The target is a CBS domain-containing protein from Gemmatimonadota.

Target sequence: MKVADLMKTDLAVVNEDISLKDAIIQLADARVRGVPVVDRRGRLVGVLSASDVVQATAEQSSTGERGEVFEEMPVRDLMSTPPQTIGPDEDVRRAAQQMLTLDVHRLFVVSTDELLGVISQSDLVRAVAKGSL

Starting nanobody, numbered sequentially along the chain: QVQLQESGGGLVQAGGSLRLSCTASGRTFSIAYMGWFRQAPGKEREFVATVNWYDGSTDYADSVKGRFTISRDNAKNTVYLQMNSLKPEDTAVYYCAALPYWTENLNEGLLYWGQGTQVTVSS

Co-folded model of the target and the binder:
Amino acid sequence: MKVADLMKTDLAVVNEDISLKDAIIQLADARVRGVPVVDRRGRLVGVLSASDVVQATAEQSSTGERGEVFEEMPVRDLMSTPPQTIGPDEDVRRAAQQMLTLDVHRLFVVSTDELLGVISQSDLVRAVAKGSL
Amino acid sequence: QVQLQESGGGLVQAGGSLRLSCTASGRTFSIAYMGWFRQAPGKEREFVATVNWYDGSTDYADSVKGRFTISRDNAKNTVYLQMNSLKPEDTAVYYCAALPYWTENLNEGLLYWGQGTQVTVSS
Repeated sequence: MKVADLMKTDLAVVNEDISLKDAIIQLADARVRGVPVVDRRGRLVGVLSASDVVQATAEQSSTGERGEVFEEMPVRDLMSTPPQTIGPDEDVRRAAQQMLTLDVHRLFVVSTDELLGVISQSDLVRAVAKGSL
Repeated sequence: QVQLQESGGGLVQAGGSLRLSCTASGRTFSIAYMGWFRQAPGKEREFVATVNWYDGSTDYADSVKGRFTISRDNAKNTVYLQMNSLKPEDTAVYYCAALPYWTENLNEGLLYWGQGTQVTVSS
């Protein structure tokens, strides 16, 4: 079974130049732990998580730096890099192994820099439960 | 929700110039970038140039830097690609593309695409 057979494409995406203010809205609406971030060429470059926002908010409060610019800060300045990825033609067991090795719950599926989807631990568990693995 | 219409392709001799245009309609306020990709026969589609919809900043593929200029006309919702010093290796179908600030899911597509316009550069 290939990663592409199991991946999900119901995945919200933001551009790296979106403001933090607008990205928080998208993160909240999508009800996800993090939203993938693409550059001006459409290439996957990072992930913005709720943890990234919380950390940045705490740092702003503790430093007393320019609060007026924080909400307008582009996501590329706060996002986590590099994103954790796998190819669409890789075996799903490879995805499981990589999630364990990296201690992550999901991998973004990328081919030649193009974001195709996401595969998660839940997707793997569901495939086992169905007898597909 | 964004429609793109391209024009300006054609046949030109090496060293010549062409100007491509792309007009956007629909929900154009959601666009972060507009630009151009190209695809030569038997090759993958590649990035050419992009412009930020609001601040006008540009980015170019290394292969076209100094020869191609992307620009924008806010009043017409149009981007232009001025292609100078054309080489045979610039022969491709050129696609206008628009990249929104966000996409709700990948099933709707990450970018909006035009139909493509052929550019052929003869020696």

All structures and binding effects described here are computed predictions, not measurements.

The first mutant is W102V, in the nanobody's CDR3, where the tryptophan rests against the target's V14 and Q26. It scores above the starting design and becomes the template. Valine keeps Q26 and gives up V14, while binder N107 gains a backbone hydrogen bond with target T9 and binder L106 stops leaning on T9. The large ring seems unnecessary, and removing it may let the loop settle differently.

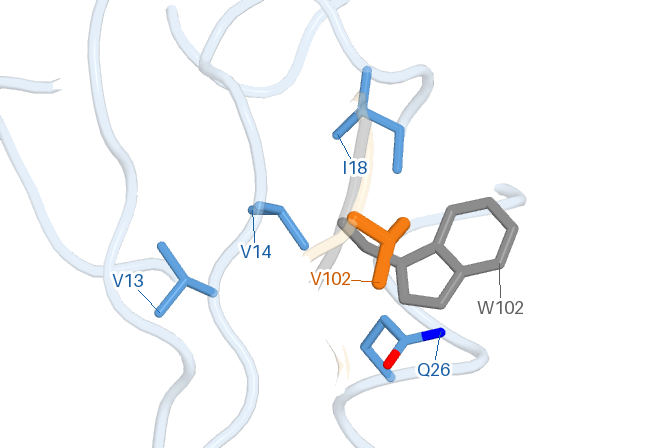
W102V beside target V13, V14, I18 and Q26, with the old side chain in gray, the new one in orange and target residues in blue. These views use one predicted model apiece and draw its polar contacts as dashes; the text follows the consensus of the predictions, so the two can differ.

S57T+L99M+P100L spans two loops. S57 in CDR2 grazes target R40, while in CDR3, L99 lies against R40 and P100 brushes target N15. The mutant scores far below the template, with no reliable binding pose. Losing proline's rigidity could unsettle CDR3, but the replacements cannot be judged separately here.

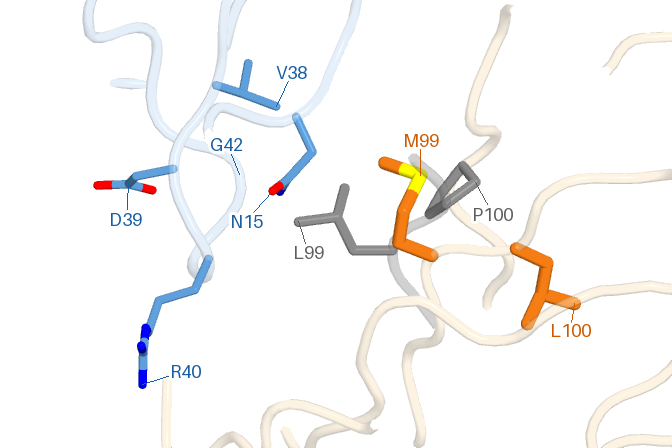
L99M and P100L, overlaid on the template's pose, near target N15, V38, R40 and G42.

In T50Q+N105K+L110M, the original T50 in CDR2 touches target R40, N105 in CDR3 meets target D10, and L110 covers target V13, V38 and G42. This combination also lands far below the template. Its placement is too uncertain to read contacts from, leaving the cause unknown.

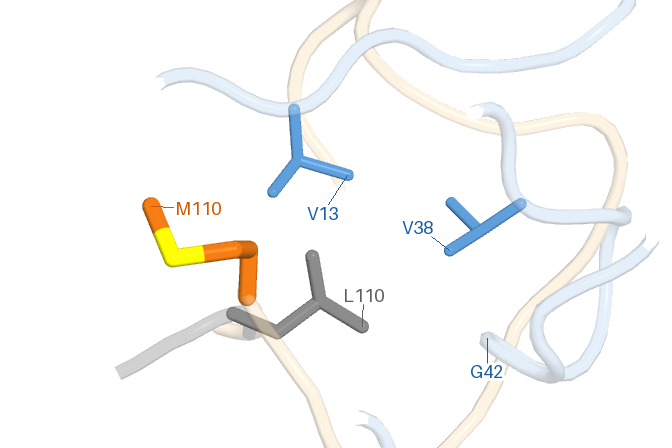
L110M, overlaid on the template's pose, with target V13, V38 and G42.

Y33N+T103V+L110F changes L110 again, along with Y33 in CDR1, which touches target N15, D17 and R40 and hydrogen-bonds to D17. T103, in CDR3, pairs its backbone with target V13. The mutant scores about level with the template, which stays.

N33 retains only R40, but binder N52 picks up a hydrogen bond to D17. V103 preserves the backbone pairing, which needs no hydroxyl. F110 keeps G42 and trades V13 and V38 for target E114, while binder T50 and D59 no longer lie against R40. Gains and losses may cancel.

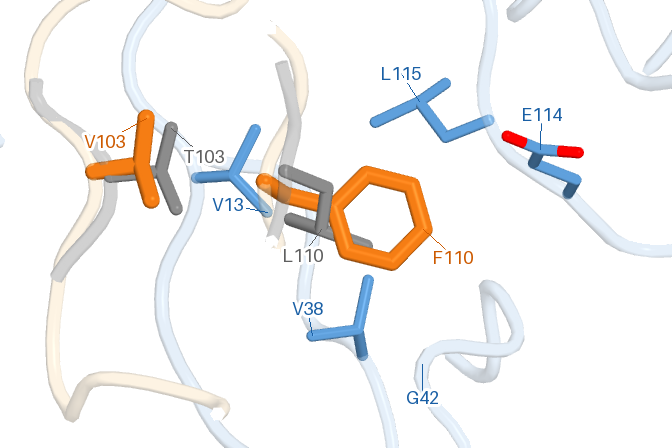
L110F and T103V among target V13, V38, G42, E114 and L115.

Y101N replaces a CDR3 tyrosine that rests on target D17 and I18 and shares a backbone hydrogen bond with target N15. It scores far below the template. Asparagine keeps that bond and adds further ones to N15, but loses D17 and I18. Extra hydrogen bonds, which must compete with water, apparently cannot substitute for the ring's broad contact.

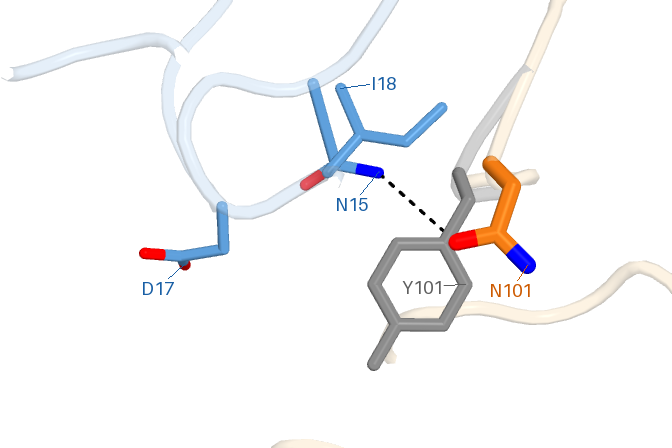
Y101N with target N15, D17 and I18.

Next is E104Y, at a CDR3 glutamate that only skims target L11 and A12. The mutant scores above the template and takes its place. Tyrosine reaches target Q26, although binder L106 loses its backbone bond to target T9. The benefit could come from the new contact or from removing a negative charge that had no partner.

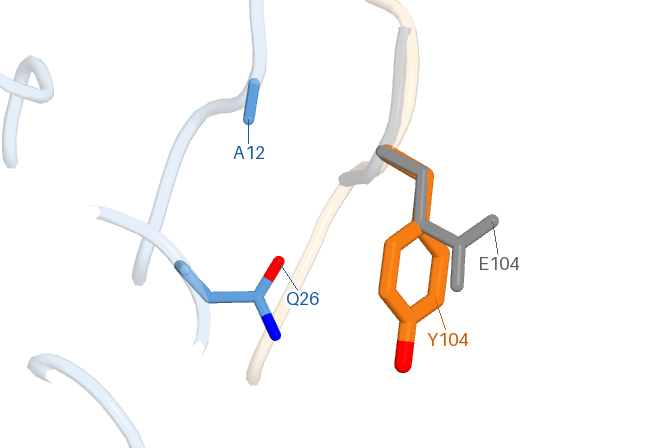
E104Y near target A12 and Q26.

N52Y+Y104R+L111F replaces that tyrosine on target Q26, together with N52 in CDR2, which grazes target D17, and L111 in CDR3, which has no lasting contact. Scoring above the template, the mutant is carried forward whole.

Y52 now rests on D17, and F111 lies against target R41 and G42. R104 only brushes target L11 and A12, and binder L110 slips off target V38. The new rings plausibly add useful surface, though no single replacement can claim the gain. A ring at 104 is evidently optional.

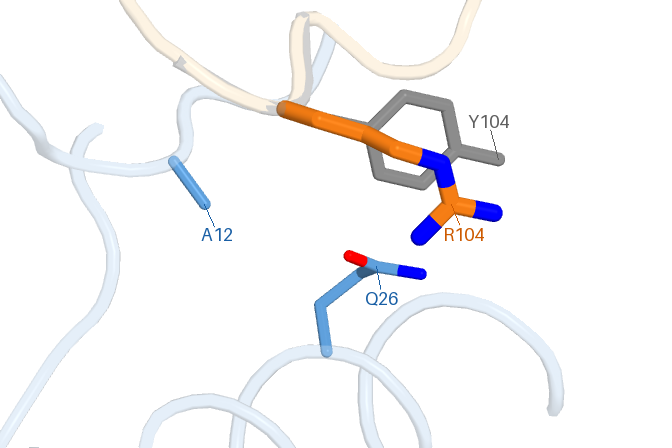
Y104R near target A12 and Q26.

F111E puts an acid where the phenylalanine meets target R41 and G42. The result is far below the template. Glutamate hardly reaches either residue and forms no salt bridge with R41. Binder Y33 gains a hydrogen bond to target R40 and binder L110 regains target V38, without making up the difference. This spot seems to favor a nonpolar face over an opposite charge.

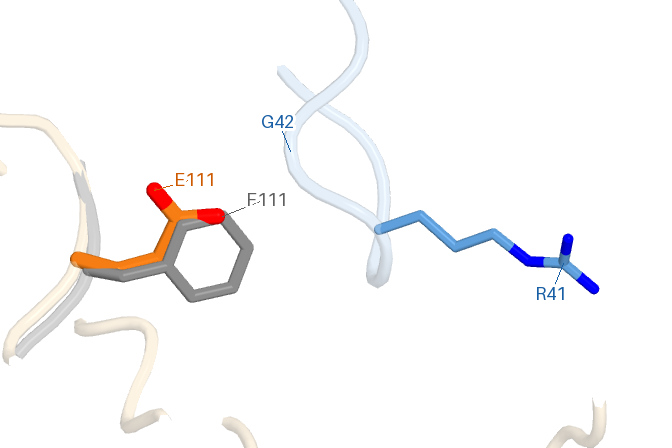
F111E beside target R41 and G42.

P100Y+T103M+F111D alters the proline that brushes target N15, the threonine paired with the backbone of target V13, and the phenylalanine on target R41 and G42. It scores far below the template and yields no dependable pose. Another acid at 111 is a suspect, as is the lost proline, but neither is isolated.

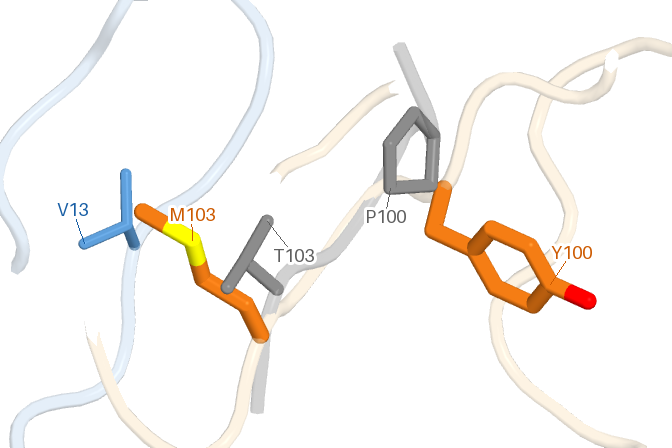
T103M and P100Y with target V13.

L110D changes the leucine covering target V13 and G42. This mutant falls far below the template, and the nanobody cannot be placed with confidence. Aspartate is shorter and charged, and taking it out of water to sit against a nonpolar patch is probably costly.

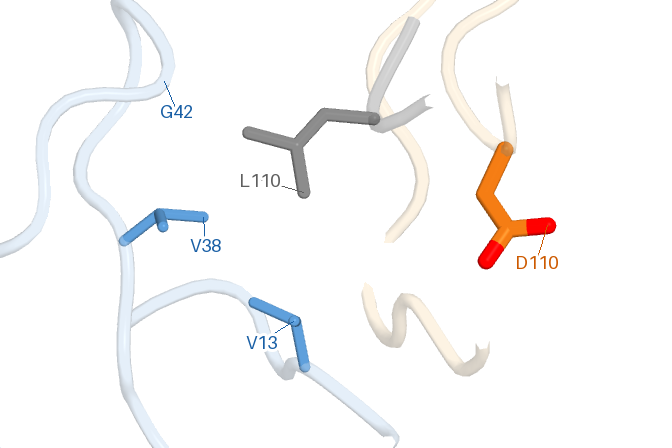
L110D, overlaid on the template's pose, with target V13, V38 and G42.

L99M, this time alone, replaces the leucine lying against target R40. It scores on a par with the template and is not kept. Methionine shifts to target V38, while binder Y52 and S57 engage R40 and binder Y33 bonds to target N15. Binder D59 and Y101 stop resting on target R40 and D17, respectively. A flexible hydrophobic chain seems acceptable here, so L99M alone is unlikely to explain the drop with S57T+L99M+P100L.

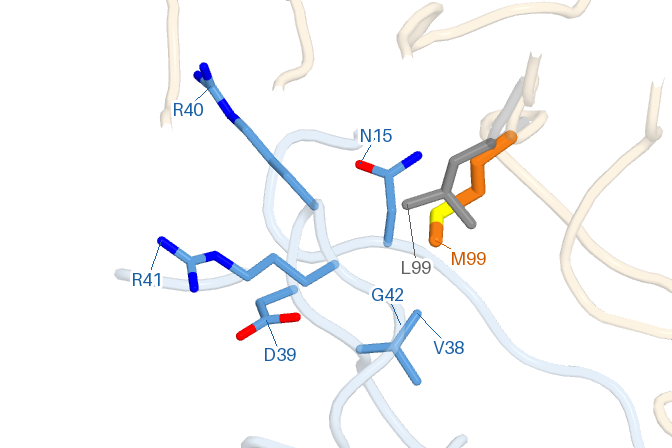
L99M among target N15, V38, D39, R40, R41 and G42.

N107H sits in CDR3, where the asparagine touches target T9 and pairs with its backbone. The score is essentially unchanged, so the template stands. Histidine preserves both interactions and adds a hydrogen bond to T9, which appears to be worth little.

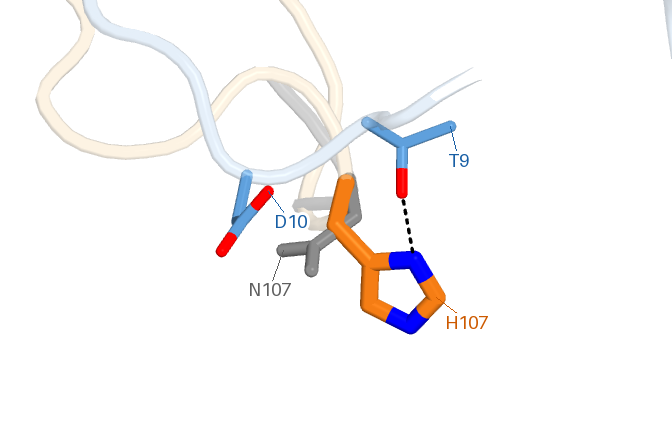
N107H next to target T9 and D10.

L106N replaces a CDR3 leucine nestled among target L11, V13, L115 and L116, its backbone bonded to L11. The mutant comes in far below the template. Asparagine leaves that cluster and only grazes target T9, and binder N107 loses its hold on T9.

The loop finds other partners: binder R104 forms a salt bridge with target D10, and binder N105 bonds to the backbone of T9 and L11. These polar links seem a poor exchange for a buried leucine.

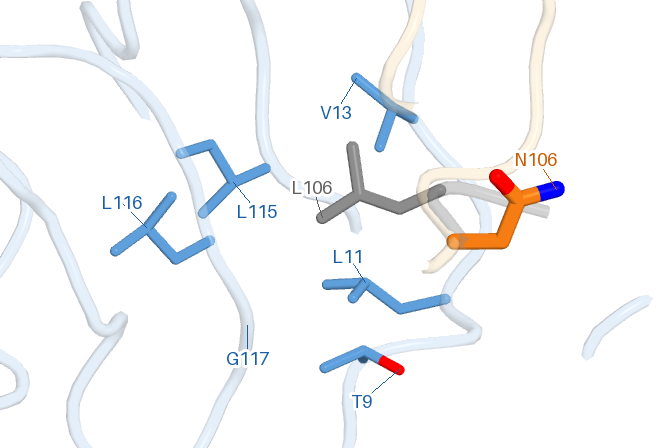
L106N with target T9, L11, V13, L115, L116 and G117.

N107S returns to the asparagine alongside target T9. It scores about the same as the template and is set aside. Serine maintains the contact and the backbone bond. With asparagine, histidine and serine performing alike, the main chain probably does most of the work here.

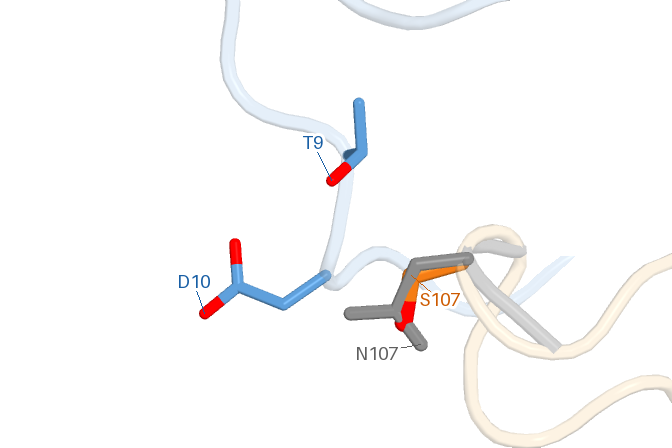
N107S next to target T9 and D10.

D59Y swaps a CDR2 aspartate that touches target R40 and forms a salt bridge with target R41. The mutant scores neither clearly above nor below the template, so D59 stays. Tyrosine keeps R40, but the salt bridge disappears, as does the backbone bond from binder Y60 to R41. Either these links contribute little or the ring compensates for them.

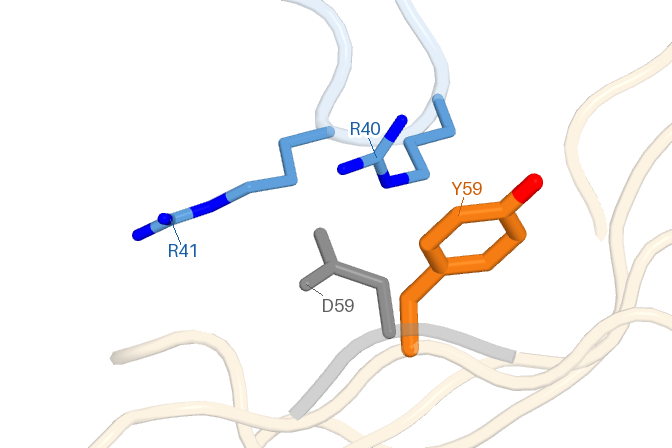
D59Y beside target R40 and R41.

In T50N+V102Y+F111W, the outgoing residues touch target R40, Q26, and R41 with G42, respectively. Together the replacements score roughly level with the template, and none is adopted. N50 and binder S57 hydrogen-bond to R40, Y102 bonds to Q26 and reaches target A12, and W111 keeps R41 but loses G42. Again, added hydrogen bonds bring no net predicted gain, though opposing effects could be hidden.

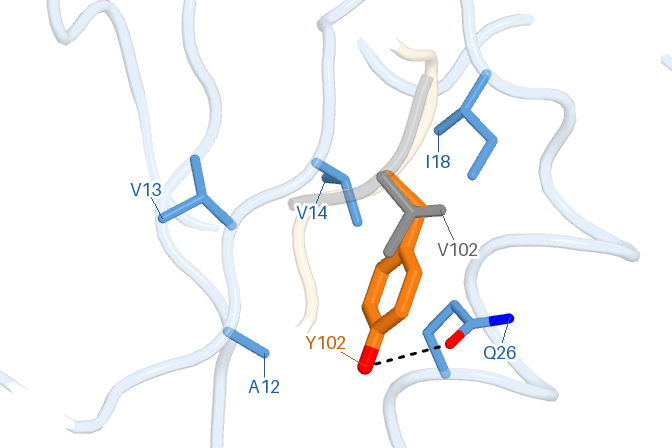
V102Y with target A12, V13, V14, I18 and Q26.

L106V shortens the leucine set among target L11, V13, L115 and L116. It scores below the template, though less severely than L106N. Valine holds the backbone bond and most of the cluster, and touches target T9, but no longer reaches L116. The site appears to reward length as well as hydrophobicity.

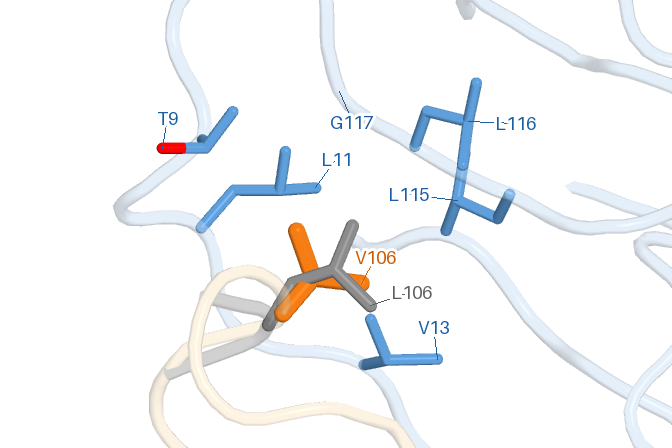
L106V with target T9, L11, V13, L115, L116 and G117.

A32T enlarges a CDR1 alanine that just brushes target N15. The mutant ends up below the template. Threonine presses closer to N15, while binder Y101 loses contact with target D17. The branched side chain may be nudging that important tyrosine out of position.

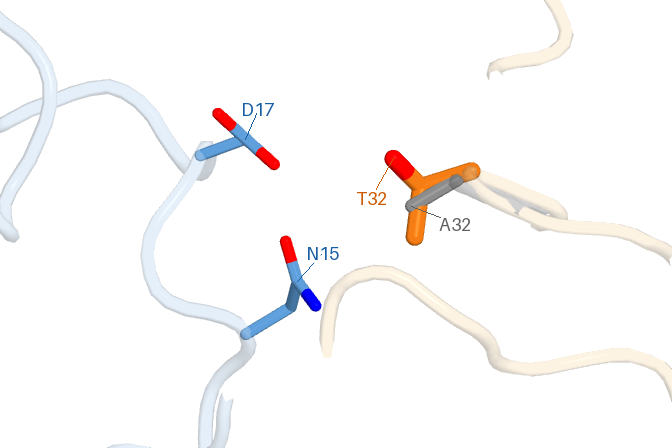
A32T near target N15 and D17.

The best design overall is therefore the template that emerged from N52Y+Y104R+L111F. Relative to the starting nanobody it carries N52Y+W102V+E104R+L111F, and it scores far above it, with a confidently predicted interface.

Final sequence: QVQLQESGGGLVQAGGSLRLSCTASGRTFSIAYMGWFRQAPGKEREFVATVYWYDGSTDYADSVKGRFTISRDNAKNTVYLQMNSLKPEDTAVYYCAALPYVTRNLNEGLFYWGQGTQVTVSS

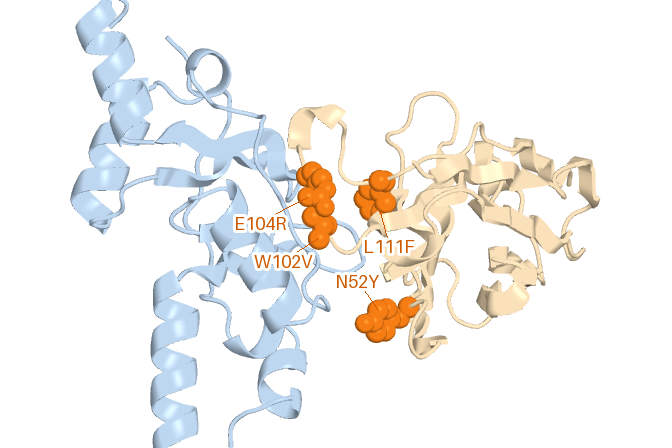
The final complex, with the target in pale blue, the nanobody in pale orange and the side chains that differ from the start as orange spheres.

For this target, the predictions favor a CDR3 that pairs its backbone with target T9, L11, V13 and N15 and anchors itself with hydrophobic side chains. Binder position 106 does best with leucine, reaching into target L11, V13, L115 and L116. Position 101 favors tyrosine over target D17 and I18, position 110 a nonpolar side chain by target V13 and G42, and position 111 an aromatic face against target R41. Valine suffices at 102, and the best design also rests Y52 on target D17.

Binder positions 59, 99 and 107 are more forgiving, and 104 works with tyrosine or, in combination, arginine. The predictions argue against acids at 110 and 111, a shorter or polar residue at 106, and extra bulk at 32. Keeping P100 is prudent, although it was never changed alone. Above all, they disfavor trading well-fitted nonpolar contact for additional hydrogen bonds.